The binder covers a mostly helical patch on a carboxymuconolactone decarboxylase-like domain-containing protein from Alphaproteobacteria. The patch takes in the target's N-terminal helical stretch and a helix further along the chain, with a histidine-bearing loop beside them.

The target sequence is: MVAVDLGRYILKFSYGDVFSTPGLDIKSRELASVAALTARGTMAHEMPLKVHVQGALNTGATRQEVSEAILHMLPYAGFSRVQSAMALAGEVFSQQ

The starting design, an 85-residue minibinder, is: NMTPKDKKELIELIREFIDNPDMPIGKKNAKEIQKIIKEIEKAKDEKEIFKKVYDALNKSPGEATIILHAILNLVALFSGDVLFF

A model of the two together, with the target as the first chain:
Amino acid sequence: MVAVDLGRYILKFSYGDVFSTPGLDIKSRELASVAALTARGTMAHEMPLKVHVQGALNTGATRQEVSEAILHMLPYAGFSRVQSAMALAGEVFSQQ
Amino acid sequence: NMTPKDKKELIELIREFIDNPDMPIGKKNAKEIQKIIKEIEKAKDEKEIFKKVYDALNKSPGEATIILHAILNLVALFSGDVLFF
């Protein structure tokens, strides 16, 4: 089944190799993911950003650190994408 | 939509992941994931599966976050949904 093969690639490459390298701690990786998804934009898919905001909080990031990671994308991605990501992060914060 | 066969394959892949000696997750995390597998077995559809895994992620101690995120992506994959990358 094609889905099972892709599932193994997700587990082995993304989580086994990329997410598991020794130099960057889990909190920093979650904040990096939040920043990347902010810059990519959330109009098509909101849930990836929200999952990583929750992951950041679960691994010790503060609401301020999450908010500042999003804000940091202003020079790279612009106000619209930052504003949208900030609103989604706010939704996650309100559910804590 | 996730068929009964898809659900079985999802569970087998999760078990393969947590039982992999090259990627030891520890007894505490393995026990937590086994509980989630039982919740997945009981769930009636992919939406209920997603909710149970997402709820577990929201409550996770920080150590389990990566494992639960990986499982959530597998649920999305077998449901035909967008991956959380």

All structures and binding effects here come from computation rather than experiment. At the start, the binder's helix 1 lies along target Val4, Gly7, Arg8 and Leu11, while helix 3 meets target Met47, Val51, Gln54 and Asn58. Helix 4 spans both regions, and the binder's C-terminal tail reaches target Arg40 and His45. Each variant is made from the best design so far and compared with it.

## Ala70→Glu and Val82→Ser

Taken as a pair, Ala70→Glu and Val82→Ser appear binding-neutral in the prediction. In helix 4, Ala70 rests against target Tyr15, whereas the longer, charged Glu hydrogen-bonds to target Ser14. In the tail, Ser82 touches target His45 just as Val did. The new polar contact may simply offset the lost packing, and the starting design stays.

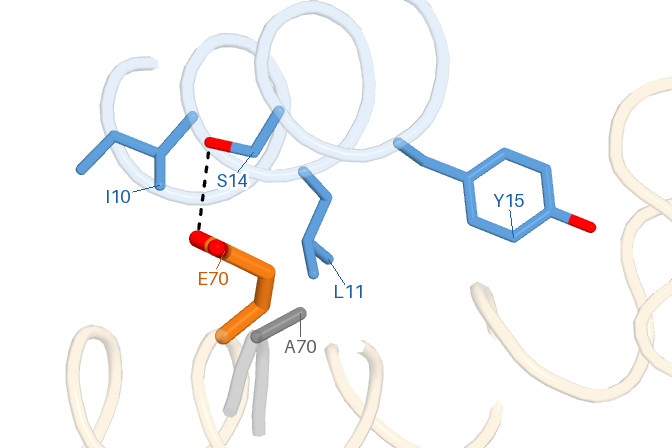
Ala70→Glu, with the old side chain in gray, the new one in orange, and target Ile10, Leu11, Ser14 and Tyr15 in blue. In every panel, a dashed line is a polar contact in that particular model; the description keeps to bonds found in a majority of the models.

## Phe84→Ile

Introducing Phe84→Ile is predicted to raise binding greatly. Both side chains at this tail position pack against target Met47, Pro48 and Val51, and a backbone hydrogen bond to target His52 actually disappears. Elsewhere, binder Ser60 and Thr65 gain hydrogen bonds to target Asn58, and binder Leu74 reaches target Ile10. My inference is that the compact, branched Ile fits this hydrophobic spot better and lets the rest of the binder settle. Ile84 is carried forward.

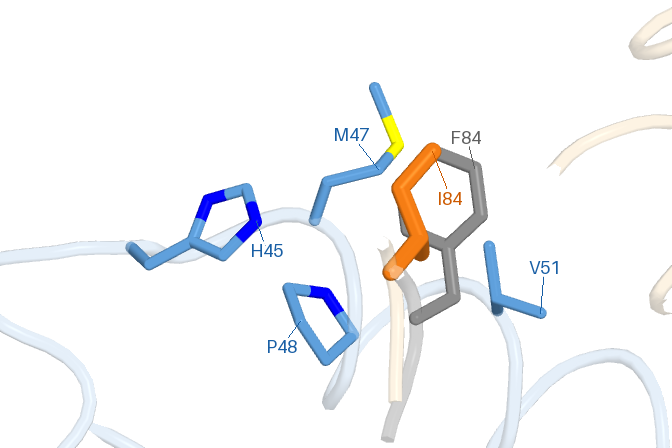
Phe84→Ile beside target His45, Met47, Pro48 and Val51.

## Phe17→Leu and Leu68→Ile

For the variant with Phe17→Leu and Leu68→Ile, predicted affinity falls. Phe17, in helix 1, now spans target Leu11 and Tyr15, but Leu reaches only Leu11. Position 68 in helix 4 has no lasting target contact with either residue. The missing ring is the likelier cause, though this pair cannot separate the two. Neither is kept.

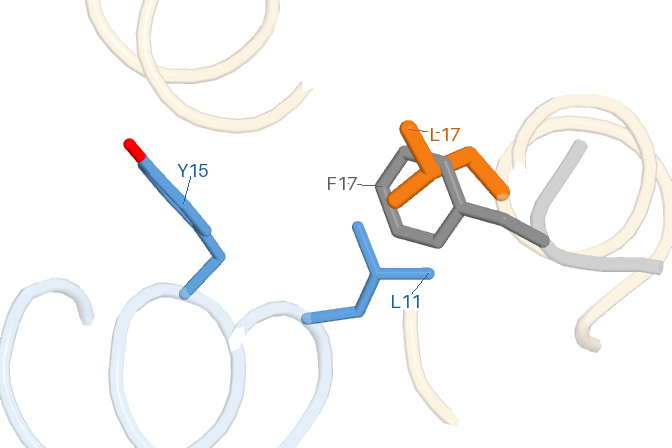
Phe17→Leu with target Leu11 and Tyr15.

## Met23→Trp and Asn58→Thr

Together, the binder substitutions Met23→Trp and Asn58→Thr look neutral for modelled binding. Trp23, in the loop after helix 1, lies against target Lys12 and Tyr15 as Met did. Thr58 in helix 3 likewise keeps the contact with target Gln54. The bigger ring finds no new partner, and the best design so far is unchanged.

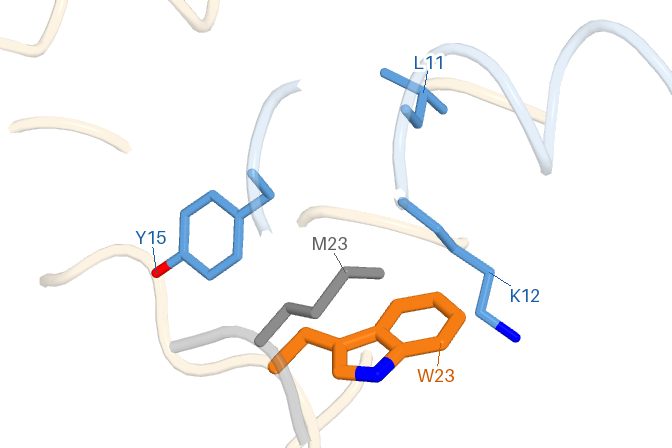
Met23→Trp near target Leu11, Lys12 and Tyr15.

## Phe17→Val and Val82→Phe

Introducing Phe17→Val with Val82→Phe is expected to lower binding. Val17 holds on to target Leu11 but falls short of Tyr15, and neighboring binder Leu13 loses its own contact with Leu11. Phe82 only repeats Val's packing against target His45. Thinner packing along helix 1 could account for the result, and the pair is dropped.

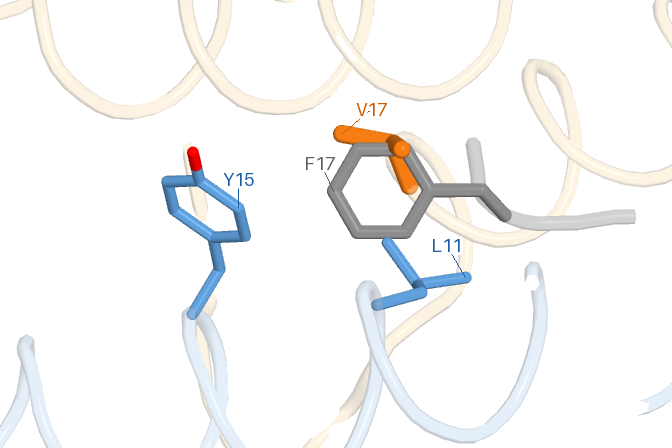
Phe17→Val with target Leu11 and Tyr15.

## Phe17→Ser

For the Phe17→Ser variant, computed affinity falls. The small, polar Ser only grazes target Leu11 and leaves Tyr15 altogether, while binder Met23 shifts from Tyr15 to Leu11. With no second substitution involved, the loss traces to position 17, probably because a hydroxyl cannot cover the nonpolar surface that a phenyl ring does. Phe stays.

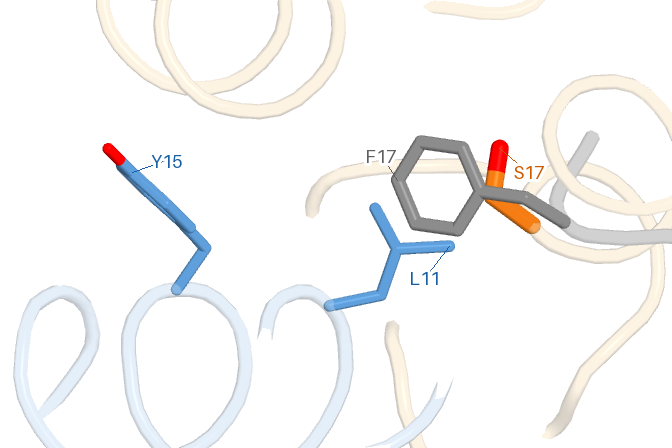
Phe17→Ser with target Leu11 and Tyr15.

## Glu9→Trp and Ile25→Phe

Taken together, Glu9→Trp and Ile25→Phe appear to disfavor predicted binding. Trp9 in helix 1 keeps target Val4 and adds Met1. In the loop, Ile25 sits against target Tyr15, but Phe hardly meets it, and binder Met23 loses it too. Extra contact at the target's N-terminus may be poor compensation for a disturbed loop, although either substitution could be responsible. Both are set aside.

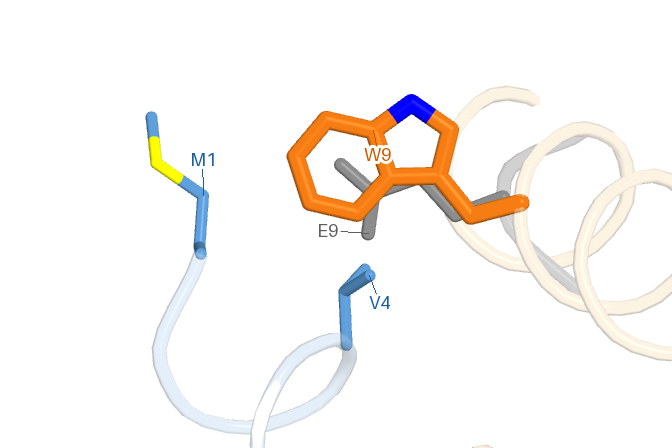
Glu9→Trp beside target Met1 and Val4.

## Leu74→Phe

Introducing Leu74→Phe is predicted to lower binding sharply. Leu74 in helix 4 fits against target Gly7, Ile10 and Leu11, and Phe loses Ile10. Helix 1 also rearranges: binder Leu13 leaves target Gly7, and the salt bridge to target Arg8 passes from binder Glu16 to Glu9. Glycine lets a partner helix approach closely, so a rigid ring here plausibly crowds a snug fit. Leu74 remains.

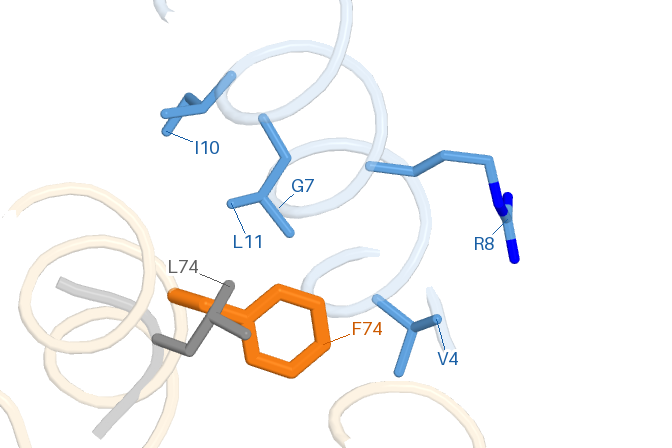
Leu74→Phe among target Val4, Gly7, Arg8, Ile10 and Leu11.

## Phe17→Leu and Ile25→Leu

With Phe17→Leu and Ile25→Leu, modelled affinity drops. Leu17 again touches only target Leu11, and Leu25 makes no stable target contact. Both positions previously packed on target Tyr15, so uncovering that ring is a reasonable explanation, but the share of each is unknown. The variant is not kept.

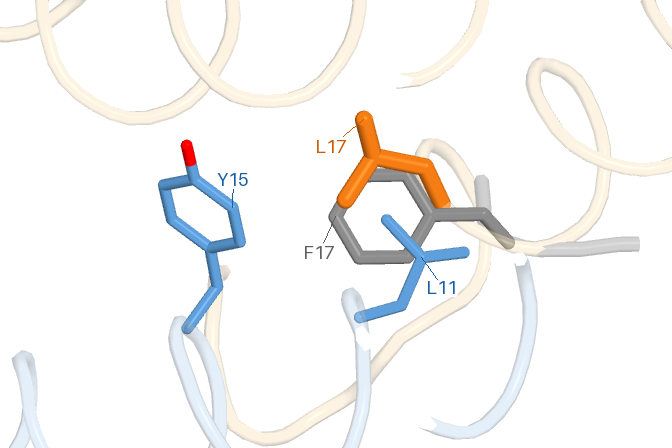
Phe17→Leu with target Leu11 and Tyr15.

## Val82→Glu

Taken on its own, Val82→Glu appears to favor binding in the model. Val merely rests against target His45, whereas Glu hydrogen-bonds to it. A carboxylate is a natural partner for a histidine NH, which may explain the gain even though binder Ile84 slips off target Val51. Neither Ser nor Phe formed that bond earlier. Glu82 joins Ile84 in the best design so far.

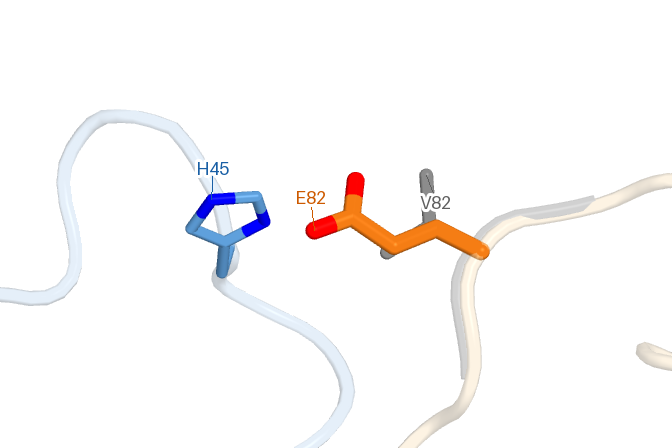
Val82→Glu next to target His45.

## Leu13→Gly

Introducing Leu13→Gly is expected to weaken binding severely. Leu13 in helix 1 covers target Gly7, Arg8 and Leu11, while Gly just brushes Arg8. The whole binder shifts, with its Glu9 leaving target Val4 and its Pro24 and Ile25 losing contacts with target Tyr15. Glycine removes the hydrophobic side chain and also tends to destabilize helices, and both effects probably matter. Leu13 is retained.

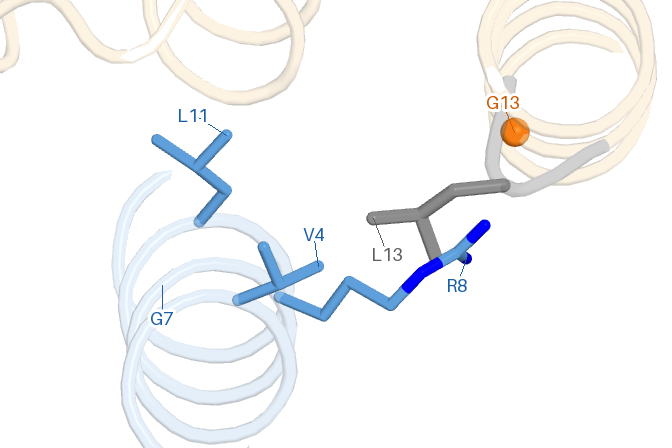
Leu13→Gly facing target Val4, Gly7, Arg8 and Leu11.

## Phe17→Leu

For Phe17→Leu alone, predicted affinity falls steeply. Leu keeps target Leu11 and loses Tyr15. The adjoining binder loop loosens as well: Met23 leaves target Lys12, Pro24 loses its backbone hydrogen bond to target Tyr15, and Ile25 comes off that ring. This suggests that Phe17, which stays, also supports the loop. The contacts do not clearly explain why this loss exceeds the earlier ones with Leu or Ser, though the parent design now differs.

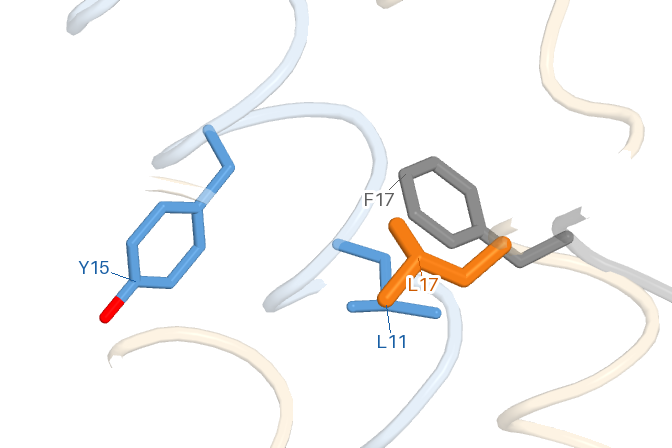
Phe17→Leu with target Leu11 and Tyr15.

## Met23→Pro

By itself, Met23→Pro appears to disfavor computed binding. Met lies across target Lys12 and Tyr15, while Pro touches only Tyr15, and binder Ile66 loses target Val18. Proline also restricts the backbone, and directly before binder Pro24 it may force an awkward loop shape. Met23 stays.

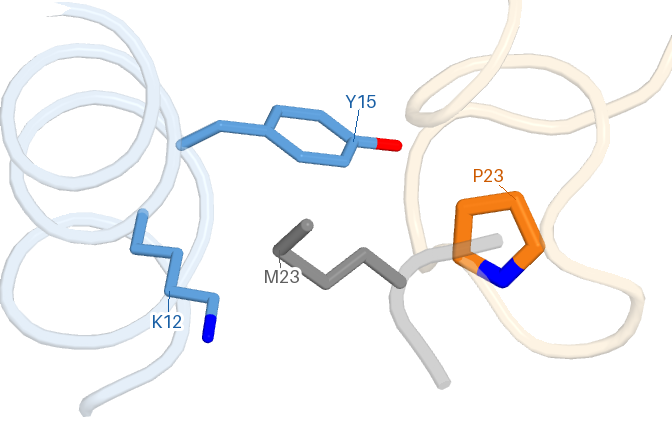
Met23→Pro near target Lys12 and Tyr15.

## Leu57→Phe and Ile66→Val

Introducing Leu57→Phe with Ile66→Val is predicted to raise binding. Phe57 in helix 3 keeps Leu's packing on target Val51 and its backbone hydrogen bond to target Asn58, and extends to Gln54. Val66 in helix 4 meets target Ser14, Val18 and Ile26, as Ile did. Binder Ile84 regains target Val51, while binder Gly62 loses a backbone hydrogen bond to target Asn58. The ring's wider coverage is an appealing explanation, but the gain belongs to the pair, and both are carried forward.

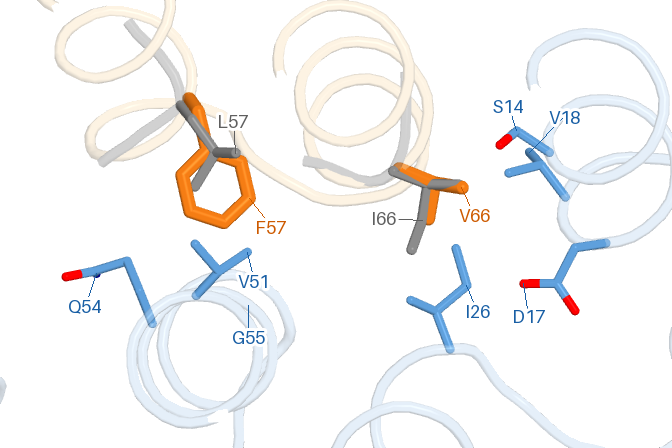
Ile66→Val and Leu57→Phe with target Ser14, Val18, Ile26, Val51 and Gln54.

## Ile25→Leu and Asp81→Gly

For the variant with Ile25→Leu and Asp81→Gly, expected affinity stays level. Leu25 gives up target Phe19 but this time holds Tyr15. Position 81 in the tail has no persistent target contact either way. Leu thus seems tolerable at position 25 when Phe17 is present, but the best design so far stands.

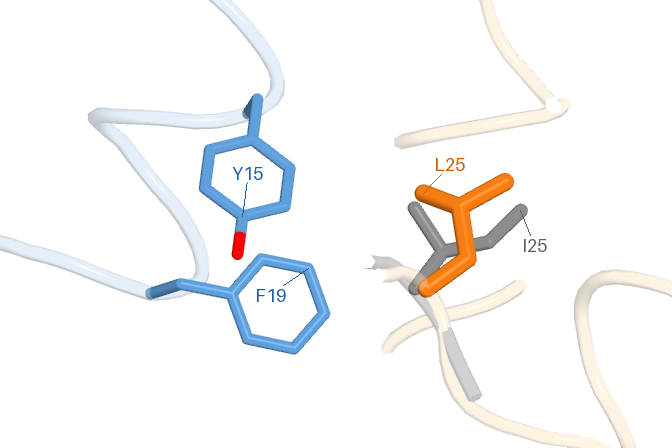
Ile25→Leu beside target Tyr15 and Phe19.

## Phe57→Val

Taken alone, Phe57→Val appears to weaken modelled binding. Val loses target Gln54 and makes only glancing contact with Val51 and Asn58. Binder Thr65 also loses its hydrogen bond to target Asn58, and binder Ile84 leaves Val51. The position seems to need more reach than Val offers, although this does not settle Phe against the original Leu. Phe57 is kept.

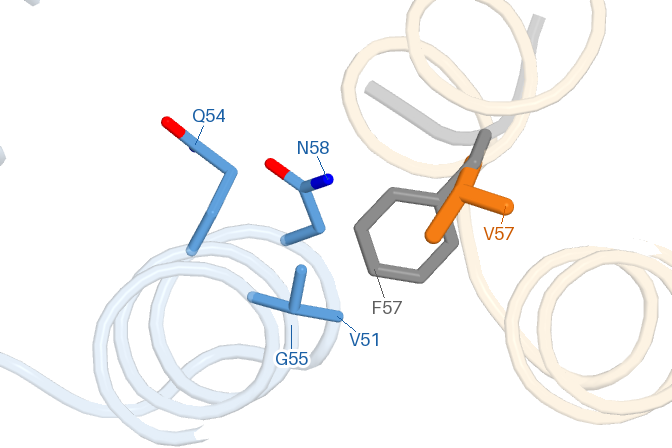
Phe57→Val facing target Val51, Gln54, Gly55 and Asn58.

## Met23→Ile and Ala64→Met

Introducing Met23→Ile with Ala64→Met is predicted to leave binding intact. Ile23 keeps target Tyr15 but not Lys12, and position 64 in helix 4 has no regular target contact before or after. Since Pro23 also lost Lys12, its poorer result more likely reflects backbone restriction than that missing contact. Neither substitution is adopted.

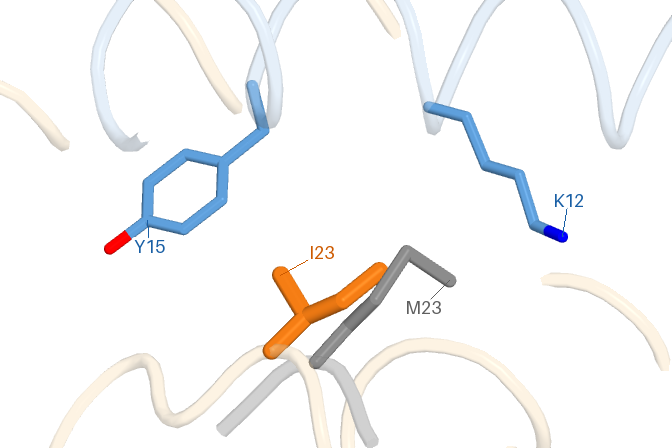
Met23→Ile near target Lys12 and Tyr15.

## What this target wants from a binder

The best design overall carries Leu57→Phe, Ile66→Val, Val82→Glu and Phe84→Ile. It is predicted to bind far better than the starting design, with a confidently modelled interface.

Its sequence is: NMTPKDKKELIELIREFIDNPDMPIGKKNAKEIQKIIKEIEKAKDEKEIFKKVYDAFNKSPGEATVILHAILNLVALFSGDELIF

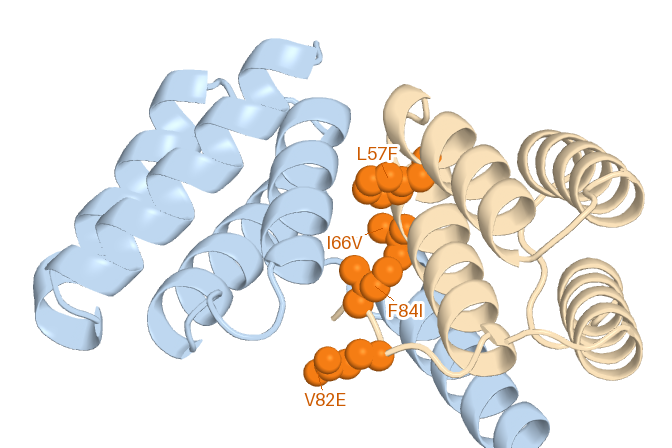
The final complex, with the target in pale blue, the binder in pale orange, and side chains that differ from the start as orange spheres.

Against the target's N-terminal helix, the predictions favor closely fitted hydrophobic residues: binder Leu13 and Leu74 over target Gly7 and Leu11, and binder Phe17 beside Leu11. Every replacement of Phe17 fares worse, although its contact with target Tyr15 is not a steady feature of the final model. That tyrosine is covered by binder Met23, Pro24 and Ile25, and this loop accepts some hydrophobic alternatives.

On the other side of the patch, the predictions favor compact Ile84 against target Met47, Pro48 and Val51, and a large hydrophobic residue at binder position 57 across target Val51 and Gln54. Phe serves there, alongside Val66 against target Val18 and Ile26. Target Asn58 takes hydrogen bonds from binder Thr65 and the nearby backbone. Target His45 appears to prefer Glu at binder position 82, though the final model shows them packing rather than hydrogen-bonding.

The changes to avoid, going by these predictions, are stripping the side chain at binder position 13, shrinking 17 or 57, putting Phe at 74 or 84, and stiffening 23 with proline.